Researcher: Our binder, an antibody Fv, covers a mostly helical surface of a YlxR domain-containing protein from Bacilli, where acidic side chains lie beside hydrophobic patches.

The target sequence is: MKPRKIPMRKDIVTGEMVPKKELVRIVRTPEGNVILDPSNRANGRGAYISLSVDVAETAKKKRIFDKVFETKLEEQFYDELIAYVDHQAARKELFGDAK

The starting design is: VH: QVQLQQSDAELVKPGASVKISCKASGYTSNQLIMHWAKQKPEQGLEWIGYINLRSGSSKYNEKFKGKATLTADKSSSTAYMQLNSLTSEDSAVYFCKRSYFGHWGQGTTLTVSS VL: DIQMTQSPASLSVSVGETVTITCRASENIYGQLAWYQQKQGKSPQLLVYAASRLKDGVPSRFSGSGSGTQYSLKINSLQSEDFGSYYCQHDYGTPLTFGGGTRLEIK

Predicted structure:
């Protein structure tokens, strides 16, 4: 039997399976709101992307969360997502060997 | 390593405009967001807004809408902040800052003298 | 917008004392809080990130703690070089907001 692997989720932009802790969760809550979920605990249907500014920018260009959550999102949502991902990527560099 | 070099101190008259620059060096390609903050003498820091250096997309603190305009030159990794309709309340040190790295520019002192 | 309430606004203390500076966020910031030290005439310098992680090179007498809406910076056994101003900042989202600052002076 294979041992249980690290929890993996699909990056909905790239299609690649990525460890969940390396992803950003976006959730559509039962109330219908689409929000960032830093806790990974918000109720609702989740979708994930990598901690990559390029991936977040592609998500905006393609409006992938509008399609996934079947709702129209304001451009501000995507701009804030990009800023959040840039910030989280910088946190990761601070913890790691980078700079 | 990342360095942020800001333009020199400015002394200007009320009603004028000023443009402060912040040039990043040692920047990694996936660091796109530049933040700006204001600090008046012996007071706290206020976040002004950010600009995405790649797309030019920006967001402002409501307090600074109409006062500040953020622009960027992607090819030189330089962010700019223009402050309009200057008054003595705009006299402060202005900082640029990368996201979470803790890298701050050295600050640009703006003095608006009557 | 997330408001940061920092206290105290100032302290006058002696070398060797222990101090605690607190920040309260108006809503959960999930540990995404930084502490900065600023010497007069200088740029702020990062001390603590992610609420409790010391930046490399920061003396171990500094420590950060907290979660949710309540956060603290503790400085054990103050040294003369620790006097200056201290600010918290949440980095959970925009607008980024700062605490009002704490001026730490020698008594």
């Amino acid at each position: 039997m294979k041992p249980r692997k690290i929890p993996m989720r699909k990056d909905i932009v790239t299609g690649e399976m990525v460890p969940k802790k390396e992803l950003v969760r976006i959730v559509r809550t039962p109330e219908g709101n689409v929000i960032l979920d830093p806790s990974n605990r918000a109720n609702g249907r989740g979708a994930y992307i990598s901690l990559s500014v390029d991936v977040a920018e592609t998500a905006k260009k393609k409006r992938i969360f509008d399609k996934v959550f079947e709702t129209k999102l304001e451009e501000q949502f995507y701009d804030e997502l990009i800023a959040y991902v840039d910030h989280q990527a910088a946190r990761k560099e601070l913890f790691g060997d980078a700079k | 390593q990342v360095q942020l070099q800001q333009s020199d101190a400015e002394l200007v008259k009320p009603g004028a405009s000023v443009k402060i620059s912040c040039k990043a060096s040692g920047y990694t390609s996936n660091q796109l967001i530049m933040h700006w903050a204001k600090q008046k003498p012996e007071q706290g820091l206020e976040w002004i807004g950010y600009i995405n250096l790649r797309s030019g997309s920006s967001k402002y603190n409501e307090k600074f809408k109409g006062k500040a305009t953020l622009t960027a030159d992607k090819s030189s990794s330089t962010a700019y902040m223009q402050l309009n309709s200057l008054t003595s309340e705009d006299s402060a040190v202005y900082f640029c800052k990368r996201s979470y790295f803790g890298h701050w520019g050295q600050g640009t002192t703006l003095t608006v003298s009557s | 917008d997330i408001q940061m309430t920092q206290s105290p606004a100032s302290l006058s203390v002696s070398v060797g004392e222990t101090v605690t500076i607190t920040c309260r966020a108006s809503e959960n910031i999930y540990g995404q809080l930084a502490w900065y030290q600023q010497k007069q005439g200088k740029s702020p310098q990062l001390l603590v990130y992610a609420a409790s992680r010391l930046k490399d090179g920061v003396p171990s007498r500094f420590s950060g703690s907290g979660s949710g809406t309540q956060y603290s910076l503790k400085i054990n056994s103050l040294q003369s070089e620790d006097f200056g101003s201290y600010y918290c900042q949440h980095d959970y989202g925009t607008p980024l907001t700062f605490g009002g600052g704490t001026r730490l002076e020698i008594k």

Modeller: All structures and outcomes here are computed, so any change in binding is a prediction rather than a measurement. Numbering is sequential along each chain. Binder residues carry VH or VL, and the rest belong to the target. Each round is compared with the template, the best design so far.

Researcher: What happens with lysine in place of VH Ile33, together with leucine in place of VL Asp91?

Modeller: The pair is predicted to diminish binding sharply, and the template stays. VH Ile33 rests against Ala83 and Asp86, while VL Asp91 packs and hydrogen-bonds with His87. The variant cannot be placed with confidence, so its contacts are unknown. Burying a charge or losing a hydrogen-bonding side chain could each be costly, but this round cannot separate them.

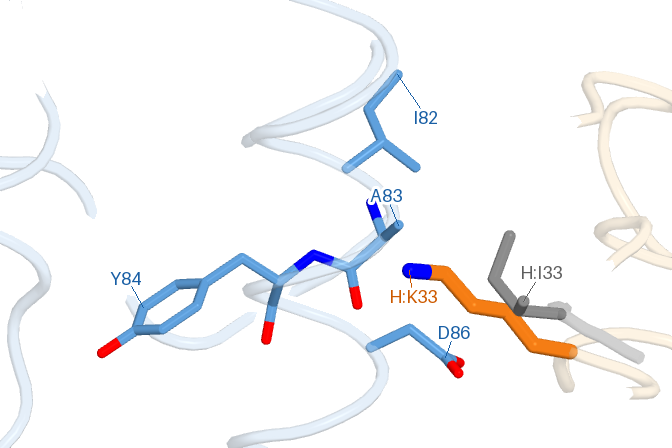
Lysine in place of VH Ile33, laid onto the earlier pose near Ile82, Ala83, Tyr84 and Asp86, with the old side chain gray, the new one orange and target residues blue. The close-ups each come from a single predicted structure, whose polar contacts are dashed; the discussion ignores those that don't recur across predictions.

Researcher: And tyrosine in place of VL Arg53?

Modeller: Predicted binding hardly moves, so arginine stays. It lies against Phe95, whereas the tyrosine leans on Lys99 at the target's end. Meanwhile VH Phe101 shifts from Ala90 to His87. These look like even trades.

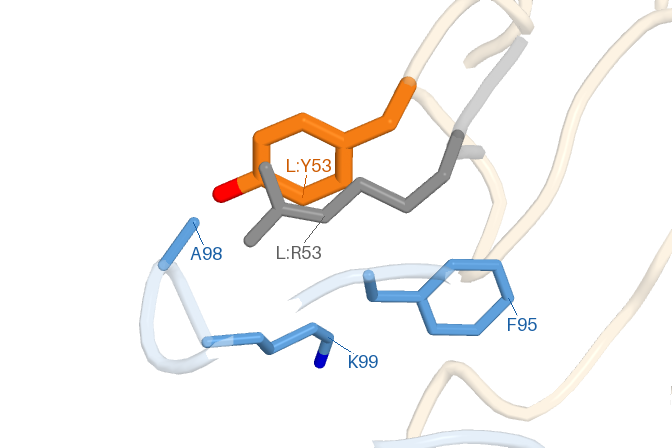
Tyrosine in place of VL Arg53, with the target's Phe95, Ala98 and Lys99.

Researcher: How about lysine in place of VH Arg54?

Modeller: The swap is computed to be neutral and is not kept. Arginine forms salt bridges with Asp54 and Glu57, and lysine retains the bridge and packing with Glu57. A positive charge beside that glutamate may be enough.

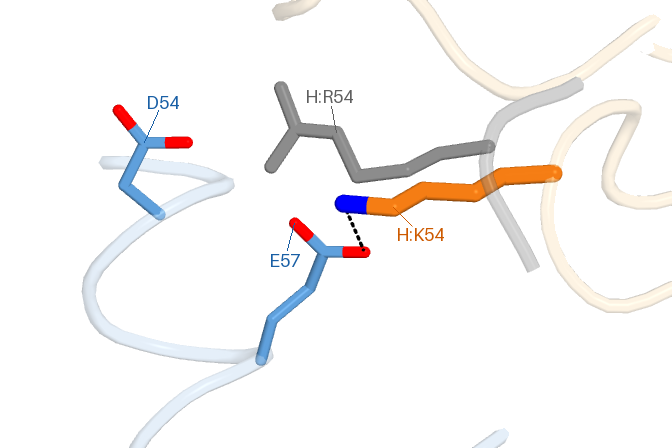
Lysine in place of VH Arg54, with the target's Asp54 and Glu57.

Researcher: What does phenylalanine in place of VH Ile33 do?

Modeller: It leaves predicted binding about level, and the template stands. The ring preserves the contacts with Ala83 and Asp86 and reaches Ile82, while VL Lys55 meets Phe95. There seems to be room for a larger hydrophobic group, but no reward.

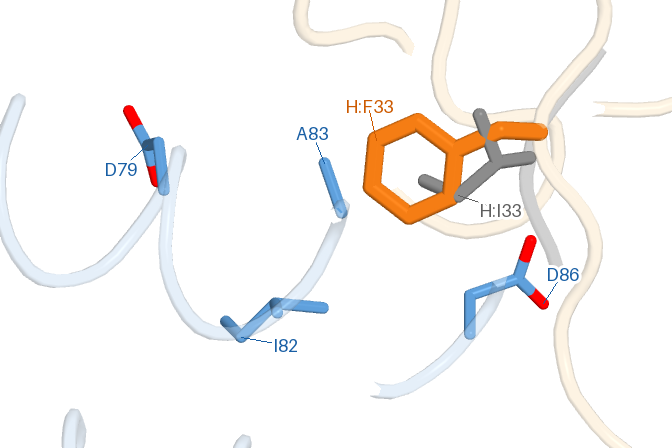
Phenylalanine in place of VH Ile33, with the target's Asp79, Ile82, Ala83 and Asp86.

Researcher: And leucine in place of VH Ile33?

Modeller: No real change in binding is predicted, so isoleucine remains. Leucine covers the same Ala83 and Asp86, and VL Thr94 adds a backbone hydrogen bond with Glu80. The exact shape of this hydrophobic side chain appears to matter little.

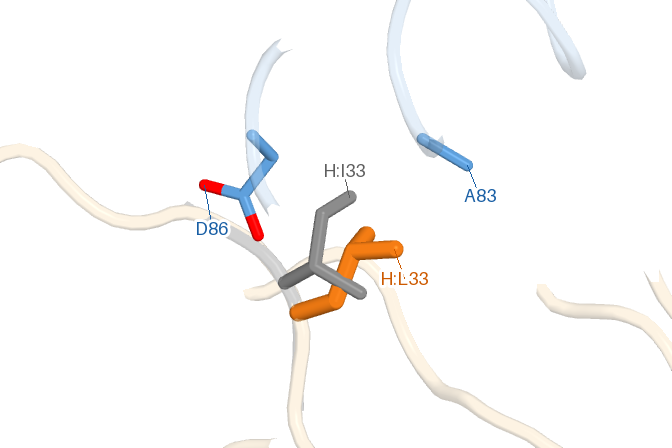
Leucine in place of VH Ile33, with the target's Ala83 and Asp86.

Researcher: What about arginine in place of VH Gln31?

Modeller: This is predicted to boost binding, and it becomes the template. Glutamine only grazes Asp86, Ala89, Ala90 and Glu93, and arginine makes no consistent contact in this prediction, so direct contacts do not explain the gain. Attraction between its positive charge and the nearby acids is a possibility.

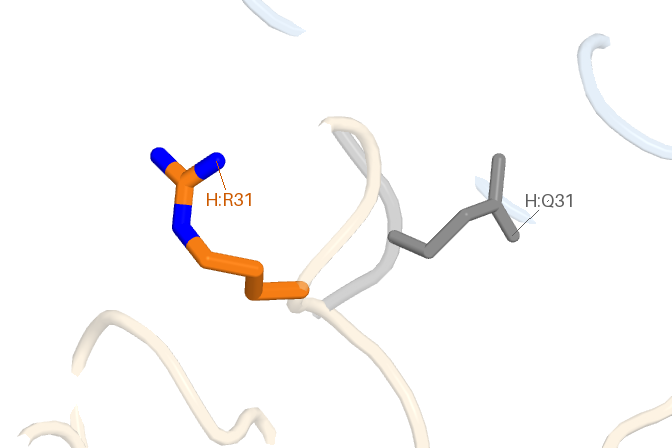
Arginine in place of VH Gln31, with the old binder laid onto the new pose and no target residue close enough to draw.

Researcher: How does threonine in place of VH Asn30 fare?

Modeller: It is computed to make little difference and is dropped. Asparagine just brushes Glu93, and threonine finds no lasting partner. VH Tyr100 trades His87 for Ala90, to no apparent benefit.

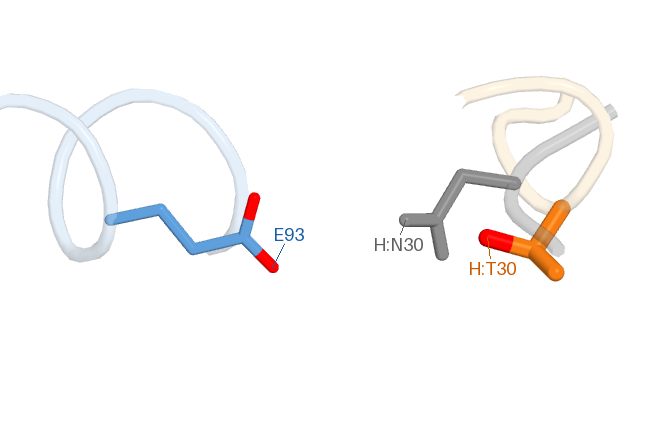
Threonine in place of VH Asn30, with the target's Glu93.

Researcher: What comes of proline in place of VH Tyr100, along with phenylalanine in place of VL Tyr49?

Modeller: Together they are computed to be favorable, and both enter the template. VH Tyr100 packs against His87 and Arg91 and hydrogen-bonds to the latter, while the proline settles on Ala90 and Leu94. Either ring at VL 49 touches Leu94 and Phe95. Elsewhere, VL Ala50 meets Phe95 and VL Asp91 gains a salt bridge with Arg91. A compact proline might stiffen the loop and free Arg91 for that pairing, though this round alone cannot credit either swap.

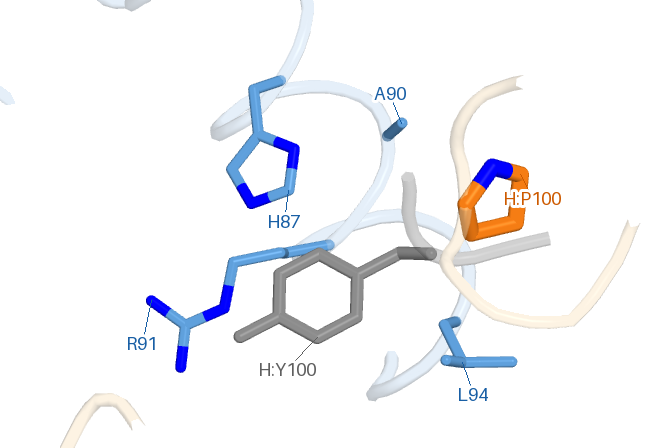
Proline in place of VH Tyr100, with the target's His87, Ala90, Arg91 and Leu94.

Researcher: And histidine in place of VH Arg31, with threonine in place of VH Phe101?

Modeller: That combination is predicted to diminish binding, so neither is kept. In the current template, VH Arg31 does reach the target, forming salt bridges with Asp86 and Glu93 and touching Ala90. Histidine packs on Ala90 and Glu93 and hydrogen-bonds to the latter, but makes neither bridge. VH Phe101 lies against His87, Arg91 and Leu94, whereas threonine reaches only Ala90. New contacts from VH Pro100 to Arg91 and VL Leu46 to Leu94 do not compensate. Lost charge pairing is a plausible cause, but either swap could be responsible.

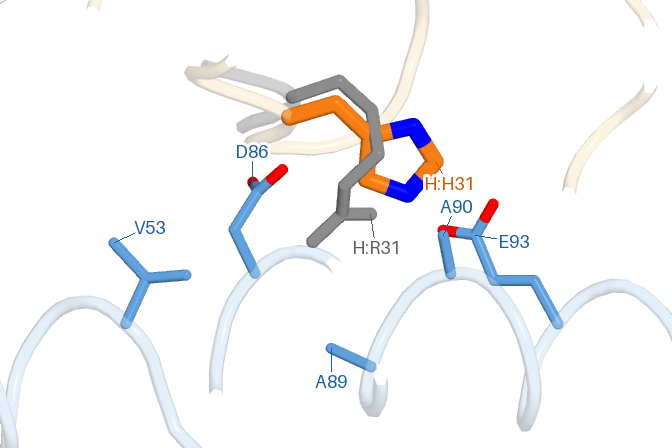
Histidine in place of VH Arg31, with the target's Val53, Asp86, Ala89, Ala90 and Glu93.

Researcher: What does threonine in place of VH Asn30 do on this template?

Modeller: Once again predicted binding is essentially unchanged, and asparagine stays. Here it skims Val53 and Asp86, while threonine holds on to nothing. The position seems too peripheral to matter much.

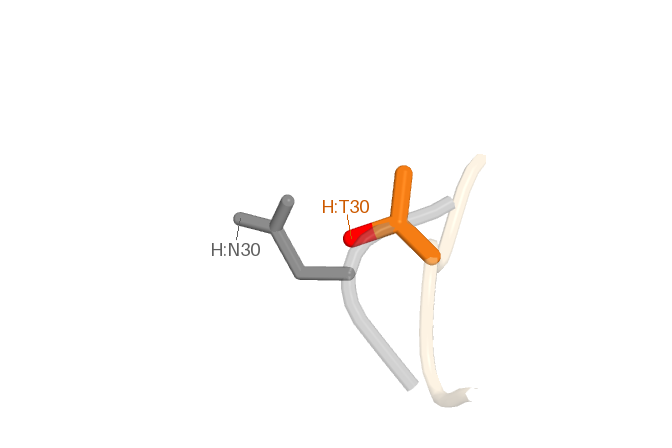
Threonine in place of VH Asn30, with no target residue close enough to draw.

Researcher: How about glutamate in place of VH Phe101?

Modeller: Glutamate is predicted to boost binding and joins the template. Of the ring's partners, His87, Arg91 and Leu94, it retains only Leu94. VH Pro100 picks up Arg91, and VH Arg31 loses its bridge to Glu93. These contacts do not readily explain the gain. A negative charge near Arg91 might help, although no salt bridge appears. The ring is evidently dispensable, which points, without proof, to the histidine at VH 31 as the trouble in the earlier pair.

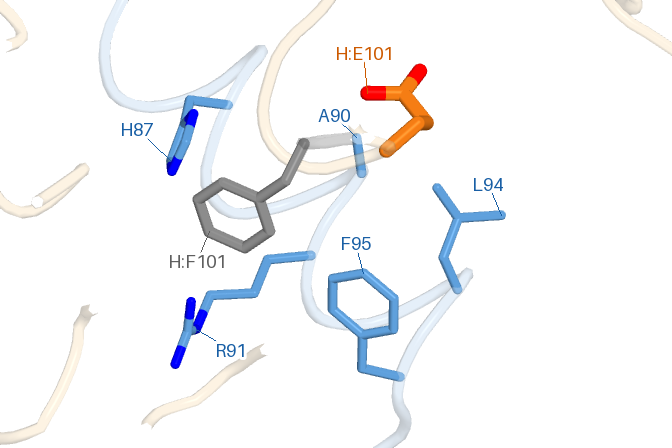
Glutamate in place of VH Phe101, with the target's His87, Ala90, Arg91, Leu94 and Phe95.

Researcher: What about restoring tyrosine in place of VL Phe49?

Modeller: The reversal is computed to be neutral, so phenylalanine stays. In this template it has no stable contact, while tyrosine touches Phe95. Since the hydroxyl seems immaterial, proline probably supplied the gain when the two swaps came together.

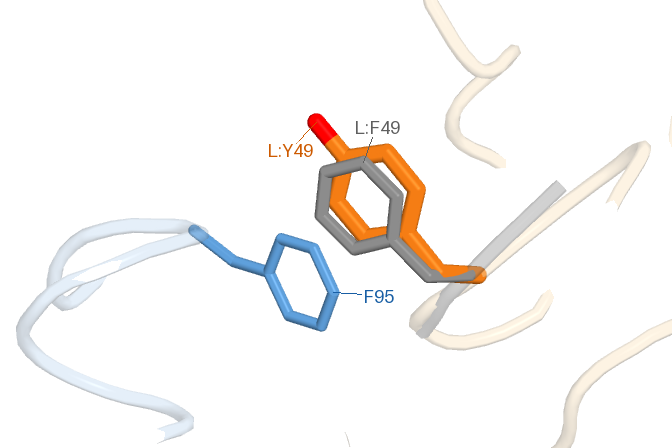
Tyrosine in place of VL Phe49, with the target's Phe95.

Researcher: And methionine in place of VL Phe49?

Modeller: Predicted binding holds steady, as does the template. The flexible side chain reaches Phe95 where phenylalanine makes no firm contact, yet earns nothing for it. This framework position apparently does not need an aromatic ring.

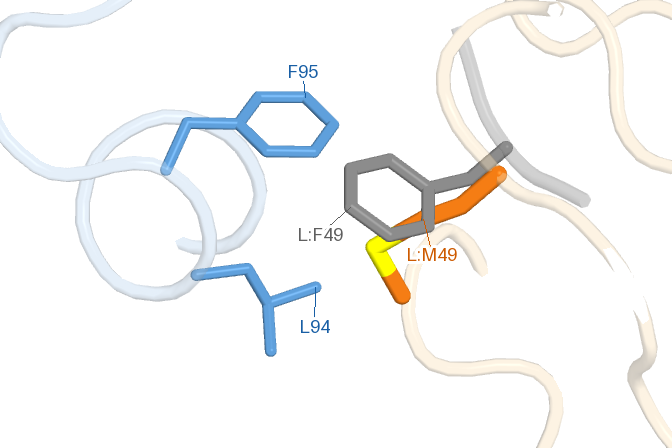
Methionine in place of VL Phe49, with the target's Leu94 and Phe95.

Researcher: What happens with glutamate in place of VH Pro100?

Modeller: It is computed to be strongly unfavorable, and proline stays. Proline nestles against His87, Ala90 and Arg91, but glutamate keeps only Ala90. The losses spread: VL Gln32 leaves Arg91, VL Asp91 loses its backbone hydrogen bond with His87, and VH Ser57 leaves Asp79. A salt bridge from VH Arg31 to Glu93 and a hydrogen bond from VL Thr94 to Glu80 do not make up for them. Tyrosine and proline both offer a ring to the helix, and a flexible, charged side chain probably fits this enclosed spot poorly.

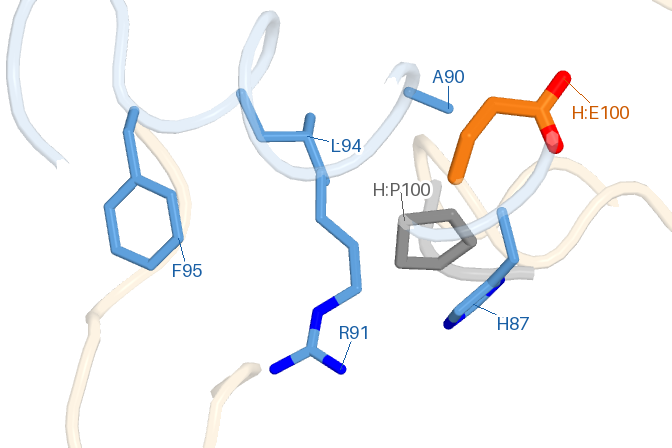
Glutamate in place of VH Pro100, with the target's His87, Ala90, Arg91, Leu94 and Phe95.

Researcher: And histidine in place of VH Ser57?

Modeller: No appreciable shift in binding is predicted, so serine remains. Both touch Asp79, and histidine adds a hydrogen bond to it. At the edge of the interface, that bond may do little more than replace one with water.

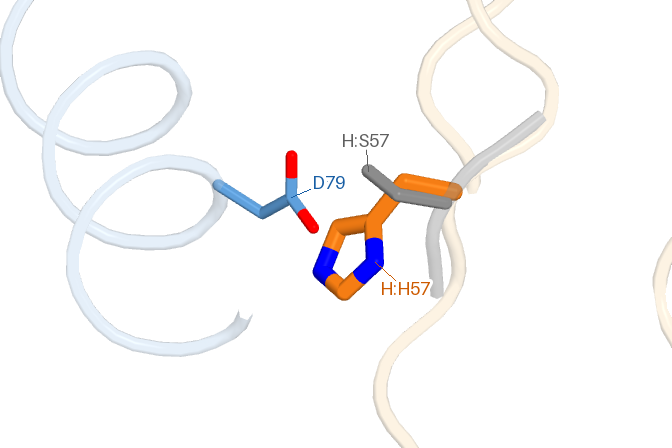
Histidine in place of VH Ser57, with the target's Asp79.

Researcher: Which design is best overall?

Modeller: It has arginine in place of VH Gln31, proline in place of VH Tyr100, glutamate in place of VH Phe101 and phenylalanine in place of VL Tyr49. Together they are predicted to boost binding greatly over the start, with a confidently modelled interface.

Its sequence is: VH: QVQLQQSDAELVKPGASVKISCKASGYTSNRLIMHWAKQKPEQGLEWIGYINLRSGSSKYNEKFKGKATLTADKSSSTAYMQLNSLTSEDSAVYFCKRSPEGHWGQGTTLTVSS VL: DIQMTQSPASLSVSVGETVTITCRASENIYGQLAWYQQKQGKSPQLLVFAASRLKDGVPSRFSGSGSGTQYSLKINSLQSEDFGSYYCQHDYGTPLTFGGGTRLEIK

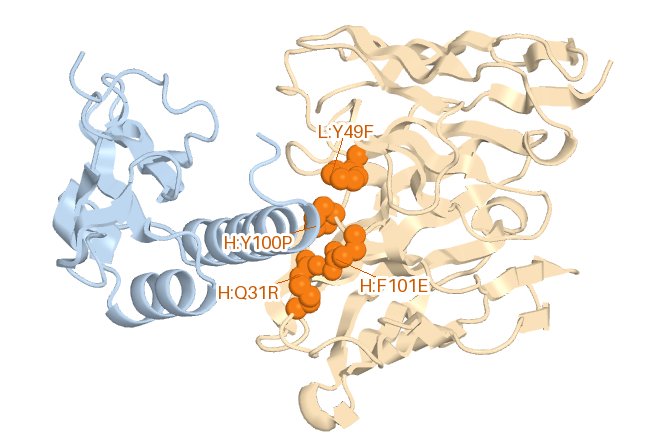
The whole final complex, with the target pale blue, the binder pale orange and side chains that differ from the start as orange spheres.

Researcher: So what does this target want from a binder?

Modeller: The predictions favor a close fit to the helix running from Asp79 to Phe95. At its center, they favor compact proline at VH 100 against His87, Ala90 and Arg91, with glutamate at VH 101 beside Leu94. From the other chain, the acidic VL Asp91 engages His87 and Arg91, and the polar VL Gln32 hydrogen-bonds to Gln88.

The target's acids are met by positive side chains: VH Arg31 at Asp86, arginine or lysine at VH 54 by Glu57, and VH Lys59 at Glu80, though that lysine is never varied. Over Ala83, VH 33 accepts isoleucine, leucine or phenylalanine. Extra contacts from VH 57 or VL 49 bring no predicted gain.

The predictions argue against glutamate at VH 100, despite its benefit one position along. They also disfavor lysine at VH 33 combined with leucine at VL 91, and histidine at VH 31 combined with threonine at VH 101.